# Mutating a minibinder against MutT

The target is the DNA mismatch repair protein MutT from Bacillota.

Target sequence: MARMEEVELTNMCMVCDGKGNVLVQNKKGDRTWHGWNFPGGHVEQGEFVTPSVIREVREETGLTVENLKLCGMKEFQKEQVGKRFIVFLYVASRFSGELRSSAEGDVFWYPLSELKRSKELADGFSEMLPVFTSDEISEVFYTNNWDTVFC

Starting binder sequence: GLSAVEQLAEALLAAVRAREPPADTVVELEKVIAAVEGEGDEEIAAELESLKGSLQRADEDNLADVYATASRVTKETLQHYGEKNGHHYHFPNQ

Predicted starting complex, target first:
Amino acid sequence: MARMEEVELTNMCMVCDGKGNVLVQNKKGDRTWHGWNFPGGHVEQGEFVTPSVIREVREETGLTVENLKLCGMKEFQKEQVGKRFIVFLYVASRFSGELRSSAEGDVFWYPLSELKRSKELADGFSEMLPVFTSDEISEVFYTNNWDTVFC
Amino acid sequence: GLSAVEQLAEALLAAVRAREPPADTVVELEKVIAAVEGEGDEEIAAELESLKGSLQRADEDNLADVYATASRVTKETLQHYGEKNGHHYHFPNQ
């Protein structure tokens, strides 16, 4: 008998302008994911992952991204509800359209080389950055002691 | 012996690892903040205040990220004060 578990599927996309900048979203309000992050969101029921990334980036930033590559994933357990949480991590190196902010928050270009030093990063975001930036890292997760593990 | 910051930060790290509720973890964090402020380390104190805000806003959706952040920031604080006091903290990553 196959084992089944509830999984919350999400995505996140580092959009690159080819000039050393990446597209940052400052998620606003009293929302859980307060702070600087990359565009992304939930994979909807019945939706494949890559299409969900294109949809989320367009909804949140106005841009239509292309040349997407899955660079890895982040995973952890939501202990209080017993669900697995997966973030599919993508890099996009082409885009079209006009940049605009959404109700989710303001969007802007920011130098990738400076991003790690920002004090505005959402919790958990800095831990994901190596997956986006290293060819040798494709997964990040937390141990029971909350150590960050890269694979 | 351990400095006051080191003793309090070790207690905070233990609370994080035990997954104490955010409200209880904040109690331990406030002690570390006061000790760090007493040392005049404004930059570290500001980072710890930011962590306090994160714990106060935490819910089931981001709790793991908040605890991971708390673990990292607390370890960085321990390493900083360990270096100042001749103590070397080694935290395994795998």

All structures and changes in binding described here are computed predictions, and none has been checked by experiment.

## 1. R72N

Binder Arg72, in helix 4, forms a salt bridge with target Glu127. Swapped into the starting design, R72N is predicted to impair binding. Asn72 only grazes target Glu127 and Thr148, probably because the short, neutral amide lacks arginine's reach and charge. Arg72 stays.

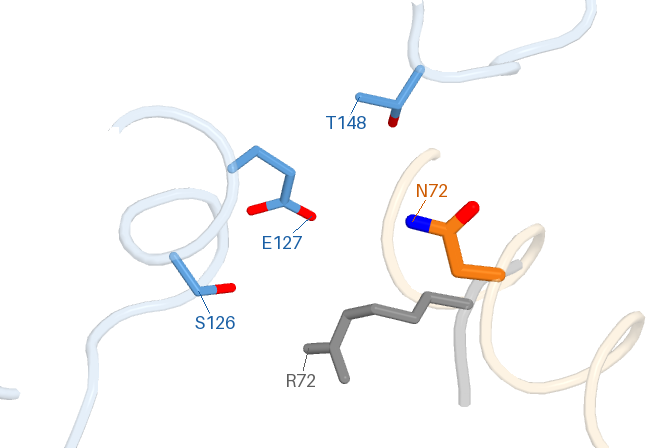
R72N, with the old side chain in gray, the new one in orange, and target Ser126, Glu127 and Thr148 in blue. In every panel, a dashed line is a polar contact in that particular model; some don't hold up in repeat predictions, and the text doesn't count them.

## 2. A64P

Binder Ala64, early in helix 4, rests against target Phe76, Tyr142 and Trp146. The A64P mutant is predicted to be a better binder than the starting design. Pro64 touches target Phe76 and Trp146 but gains no partner, so contacts alone do not explain the result. Proline may steady the first turn of the helix. A64P is carried forward.

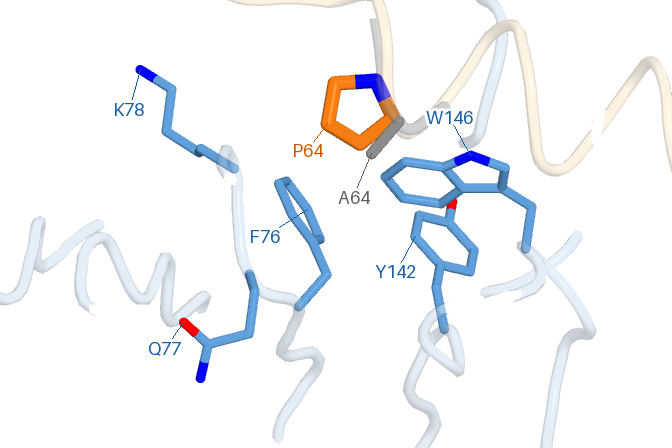
A64P beside target Phe76, Tyr142 and Trp146.

## 3. E47D+A68I

Binder Glu47, in helix 3, has no lasting target contact, while Ala68, in helix 4, touches target Tyr142. Of the best design so far and this mutant, the better predicted binder is the mutant.

Asp47 forms a salt bridge with target Lys119, and Ile68 lies against target Glu127, Tyr142, Trp146, Asp147 and Thr148. The new charge pair, the fuller packing or both could be responsible. Both mutations are kept.

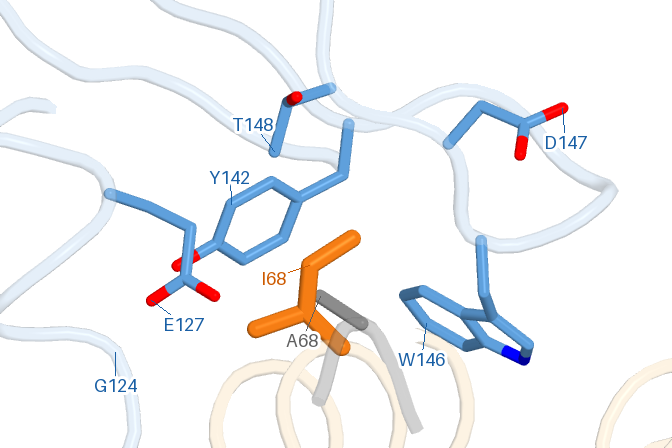
A68I among target Glu127, Tyr142, Trp146, Asp147 and Thr148.

## 4. D59L

Binder Asp59, in the loop before helix 4, forms a salt bridge with target Arg31 and a hydrogen bond with target Thr32. Introducing D59L severely impairs predicted binding. Leu59 finds no stable partner, and binder Asn62 also loses hold of Thr32. A bulky hydrophobic group seems ill suited to this polar patch. Asp59 stays.

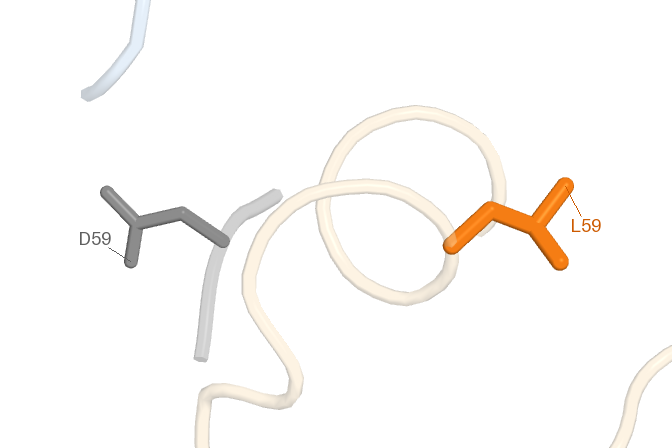
D59L, with the old binder laid onto the new pose and no target residue near enough to draw.

## 5. R57Q+N93H

Binder Arg57, in helix 3, leans on target His34. Asn93, in the binder's tail, touches target Thr148 and Val149 and hydrogen-bonds to the Thr148 backbone. The double mutant is expected to be a poorer binder than the best design so far.

Gln57 and His93 only brush the target, and the tail's hydrogen bond disappears. Looser contact at either site could account for the decline. Neither mutation is kept.

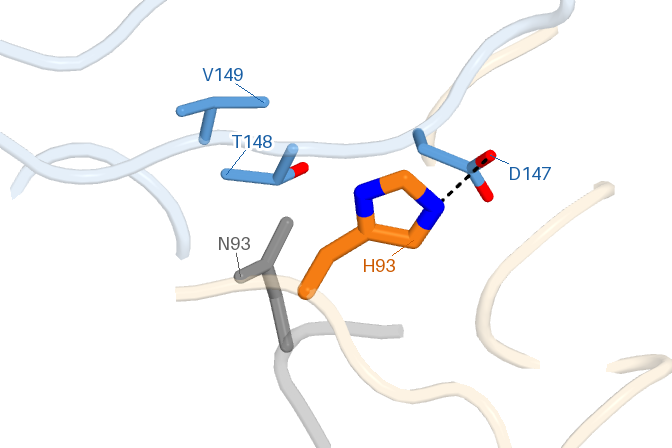
N93H near target Asp147, Thr148 and Val149.

## 6. E60H

Binder Glu60, a loop residue, makes only glancing contact with target Lys78. Between the best design so far and E60H, neither is the better predicted binder. His60 merely skims target Lys78, Glu79 and Lys83, suggesting that this position is too peripheral for its charge to matter much. Glu60 stays.

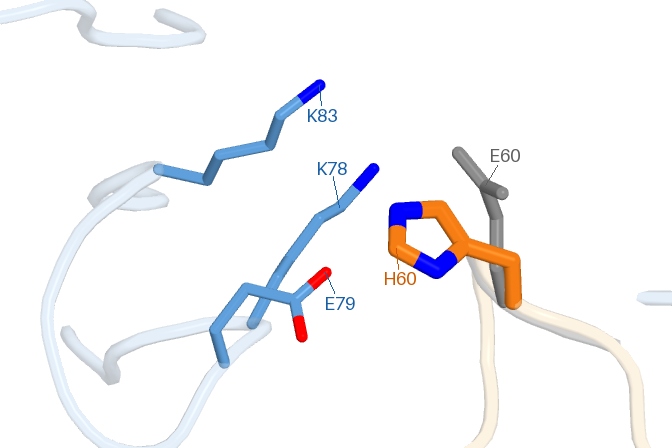
E60H near target Lys78, Glu79 and Lys83.

## 7. S71F

Binder Ser71, in helix 4, sits against target Trp146 and hydrogen-bonds to its backbone. Placed in the best design so far, S71F weakens modelled binding. Phe71 still touches Trp146 but cannot make the hydrogen bond, and binder Val16 and Arg17 lose contacts too. The large ring may crowd a site that suits a small hydroxyl. Ser71 stays.

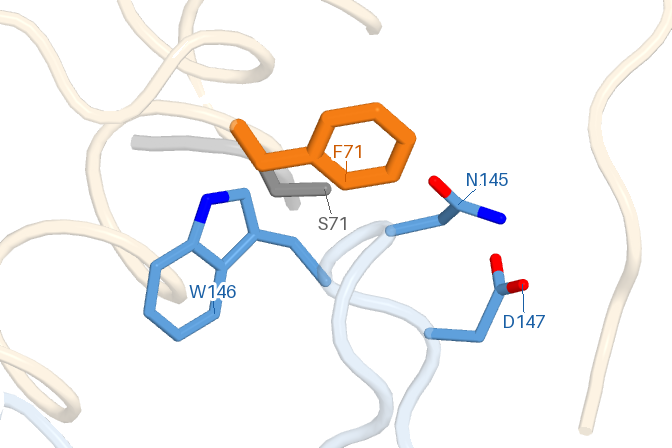
S71F beside target Asn145, Trp146 and Asp147.

## 8. D61E

Binder Asp61, in the loop before helix 4, forms a salt bridge with target Lys78. D61E gives a poorer predicted binder than the best design so far. Glu61 keeps the bridge but lies close to target Glu8, so the extra length may increase repulsion between the two acids. Asp61 stays.

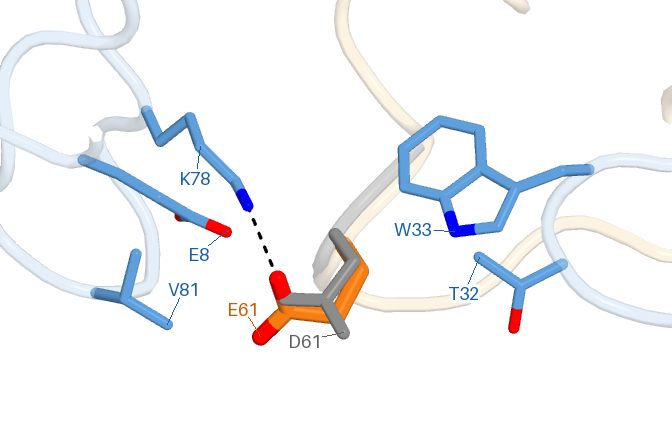
D61E with target Glu8, Thr32, Trp33 and Lys78.

## 9. N93Q

Binder Asn93 contacts target Thr148 and Val149, with a hydrogen bond to the Thr148 backbone. Of the best design so far and N93Q, neither comes out ahead in predicted binding. Gln93 loses the bond but still rests on both residues, which suggests that this hydrogen bond is dispensable. Asn93 stays.

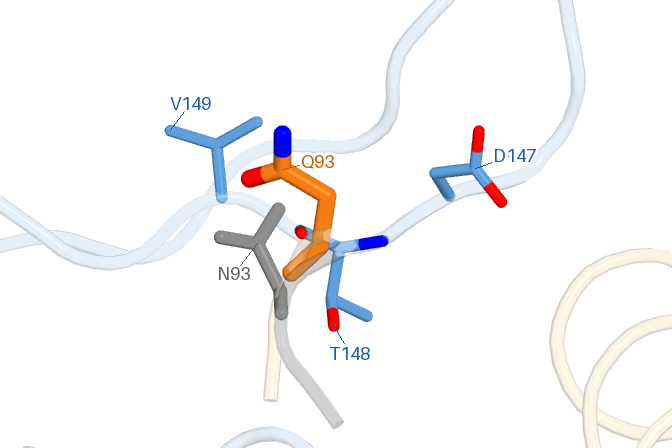
N93Q beside target Asp147, Thr148 and Val149.

## 10. R57Y

Binder Arg57 reaches from helix 3 to target His34. Swapping in R57Y is predicted to impair binding. Tyr57 settles against target Arg31 instead, and binder Val16 and Arg17 lose hydrogen bonds elsewhere. A rigid ring may be unable to follow the path that flexible arginine takes to His34. Arg57 stays.

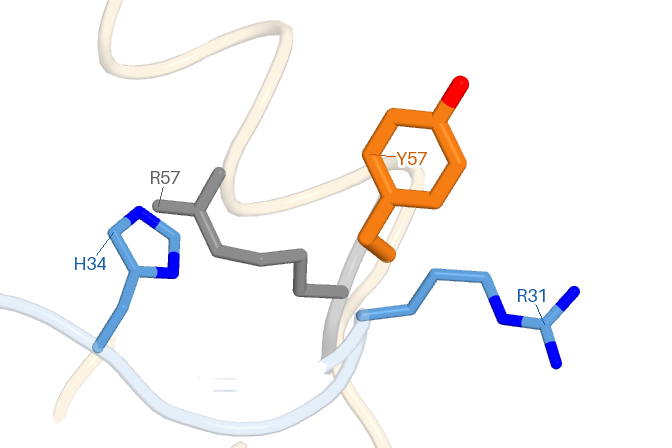
R57Y with target Arg31 and His34.

## 11. N62H

Binder Asn62, at the start of helix 4, touches target Thr32 and Trp33 and hydrogen-bonds to the Thr32 backbone. N62H is expected to bind on par with the best design so far. His62 retains only the Trp33 contact, where the meeting of two rings may offset the lost bond. Asn62 stays.

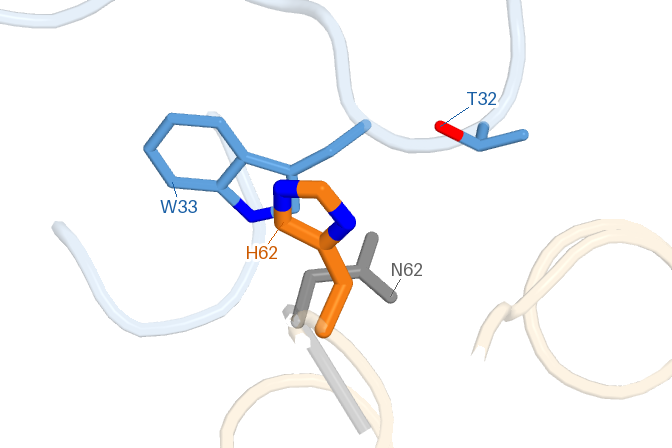
N62H beside target Thr32 and Trp33.

## 12. R17L+I68Y

Binder Arg17, in helix 1, touches target Asn145, hydrogen-bonds to its backbone and forms a salt bridge with target Asp147. Binder Ile68 nestles among target Glu127, Tyr142, Trp146, Asp147 and Thr148. Of this mutant and the best design so far, the latter is the better predicted binder.

Leu17 still touches Asn145 but loses both polar links. Tyr68 hydrogen-bonds to Glu127 yet leaves Trp146 and Asp147, while binder Ser71 loses its hydrogen bond and Arg72 its salt bridge. Tyrosine may disturb its neighbours, although either mutation could be at fault. Both are dropped.

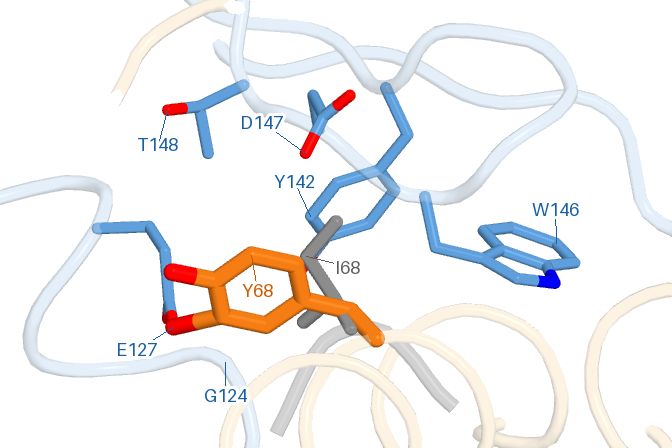
I68Y among target Glu127, Tyr142, Trp146, Asp147 and Thr148.

## 13. D61H

Binder Asp61 pairs its negative charge with target Lys78. Introduced into the best design so far, D61H greatly impairs predicted binding. His61 has no persistent target contact, and binder Asp59 loses its hydrogen bond to target Thr32. The salt bridge probably helps anchor this whole loop. Asp61 stays.

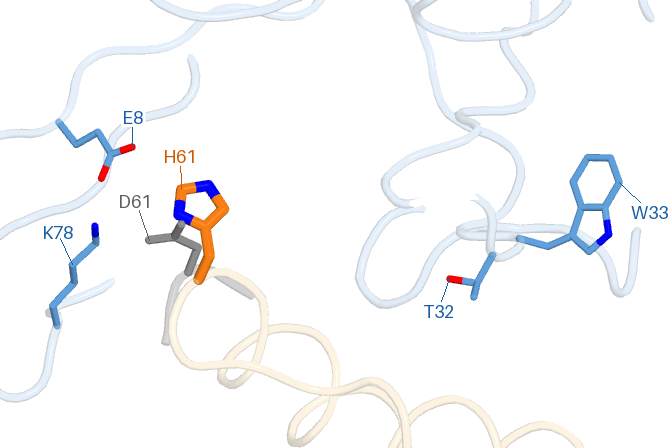
D61H with target Glu8, Thr32, Trp33 and Lys78.

## 14. R19S

Binder Arg19, in the loop after helix 1, hydrogen-bonds to target Asn144 and lies against target Trp146. R19S is predicted to be a better binder than the best design so far. Ser19 trades those contacts for a hydrogen bond to Trp146. A short side chain has less freedom to lose on binding, which may make the trade worthwhile. R19S is carried forward.

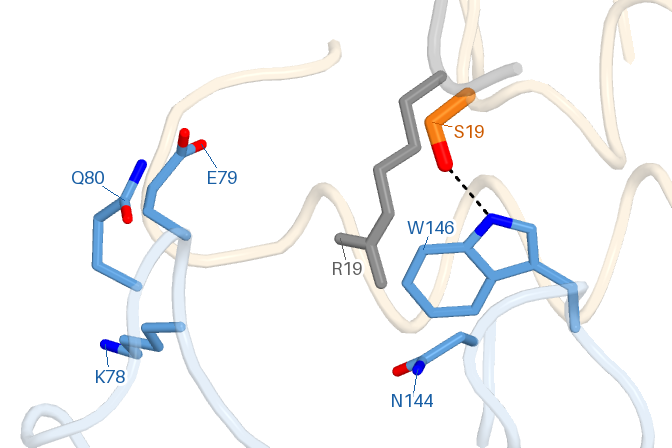
R19S near target Glu79, Asn144 and Trp146.

## 15. I68L

Binder Ile68, midway along helix 4, meets target Glu127, Tyr142, Trp146, Asp147 and Thr148. Of I68L and the best design so far, the latter is by far the better predicted binder.

Leu68 touches the same residues, so its partners do not explain the gap. Isoleucine branches closer to the backbone and may fit more snugly. Binder Thr69 also loses a hydrogen bond to the backbone of target Gly124, hinting at a local shift. Ile68 stays.

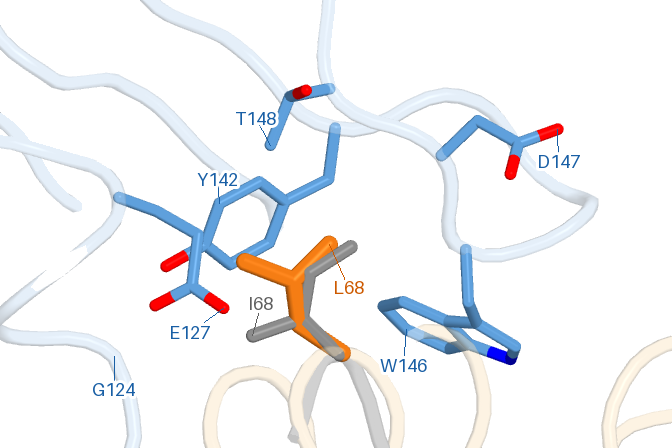
I68L among target Gly124, Glu127, Tyr142, Trp146, Asp147 and Thr148.

## 16. R17G+R72S

Binder Arg17 now simply rests on target Asn145, while binder Arg72 bridges to target Glu127. Together, R17G+R72S sharply reduce modelled binding.

Neither new residue holds a target contact, and binder Ser19 and Ser71 lose interactions with target Trp146. Losing the salt bridge plausibly contributes, as with R72N, and glycine may loosen helix 1, but their shares cannot be separated. Both arginines stay.

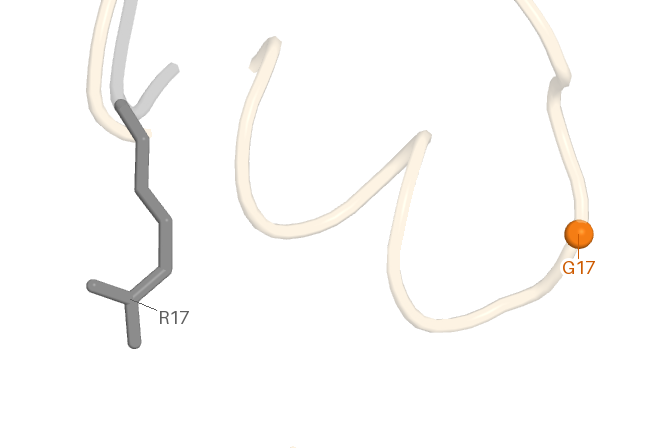
R17G, with the old binder laid onto the new pose and no target residue near enough to draw.

## 17. D59S

In the best design so far, the binder's loop residue Asp59 hydrogen-bonds to target Thr32. D59S is expected to bind about equally well. Ser59 makes only faint contact with Thr32. Read alongside D59L, this suggests that being small and polar matters more here than being charged. Asp59 stays.

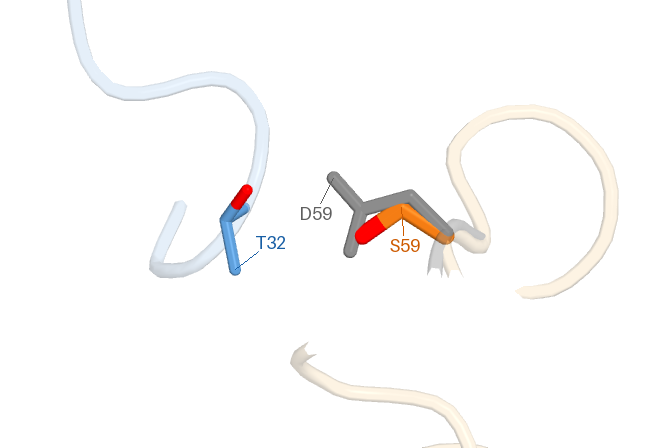
D59S beside target Thr32.

## What MutT wants from a binder

The best design overall carries R19S+E47D+A64P+A68I. It is predicted to bind far better than the start, and its interface is modelled with confidence.

Final binder sequence: GLSAVEQLAEALLAAVRASEPPADTVVELEKVIAAVEGEGDEEIAADLESLKGSLQRADEDNLPDVYITASRVTKETLQHYGEKNGHHYHFPNQ

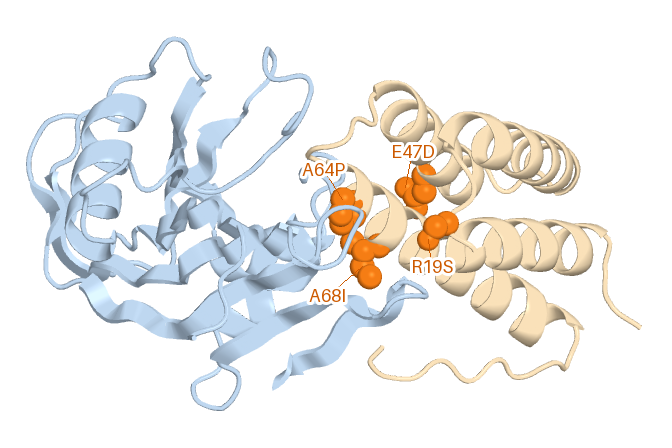
The final complex, with the target in pale blue, the binder in pale orange and the side chains that differ from the start as orange spheres.

The predictions favor a close fit between binder helix 4 and target Phe76, Tyr142 and Trp146, with proline at binder position 64, isoleucine at 68, and small hydroxyl side chains at 71 and loop position 19.

Around this core they favor complementary charges, especially binder Asp61 for target Lys78 and binder Arg72 for target Glu127. Arginine is also preferred at binder position 57. Binder Asp47 pairs with target Lys119, though its own contribution is unknown. Binder Asp65 and Lys75 pair with target Lys74 and Asp147, respectively, but are never varied.

The predictions tolerate the polar replacements tried singly at binder positions 59, 60, 62 and 93. They disfavor leucine at 59, a longer acid or histidine at 61, aromatic rings at 57 and 71, loss of the long positive side chain at 72, and even the seemingly mild change to leucine at 68.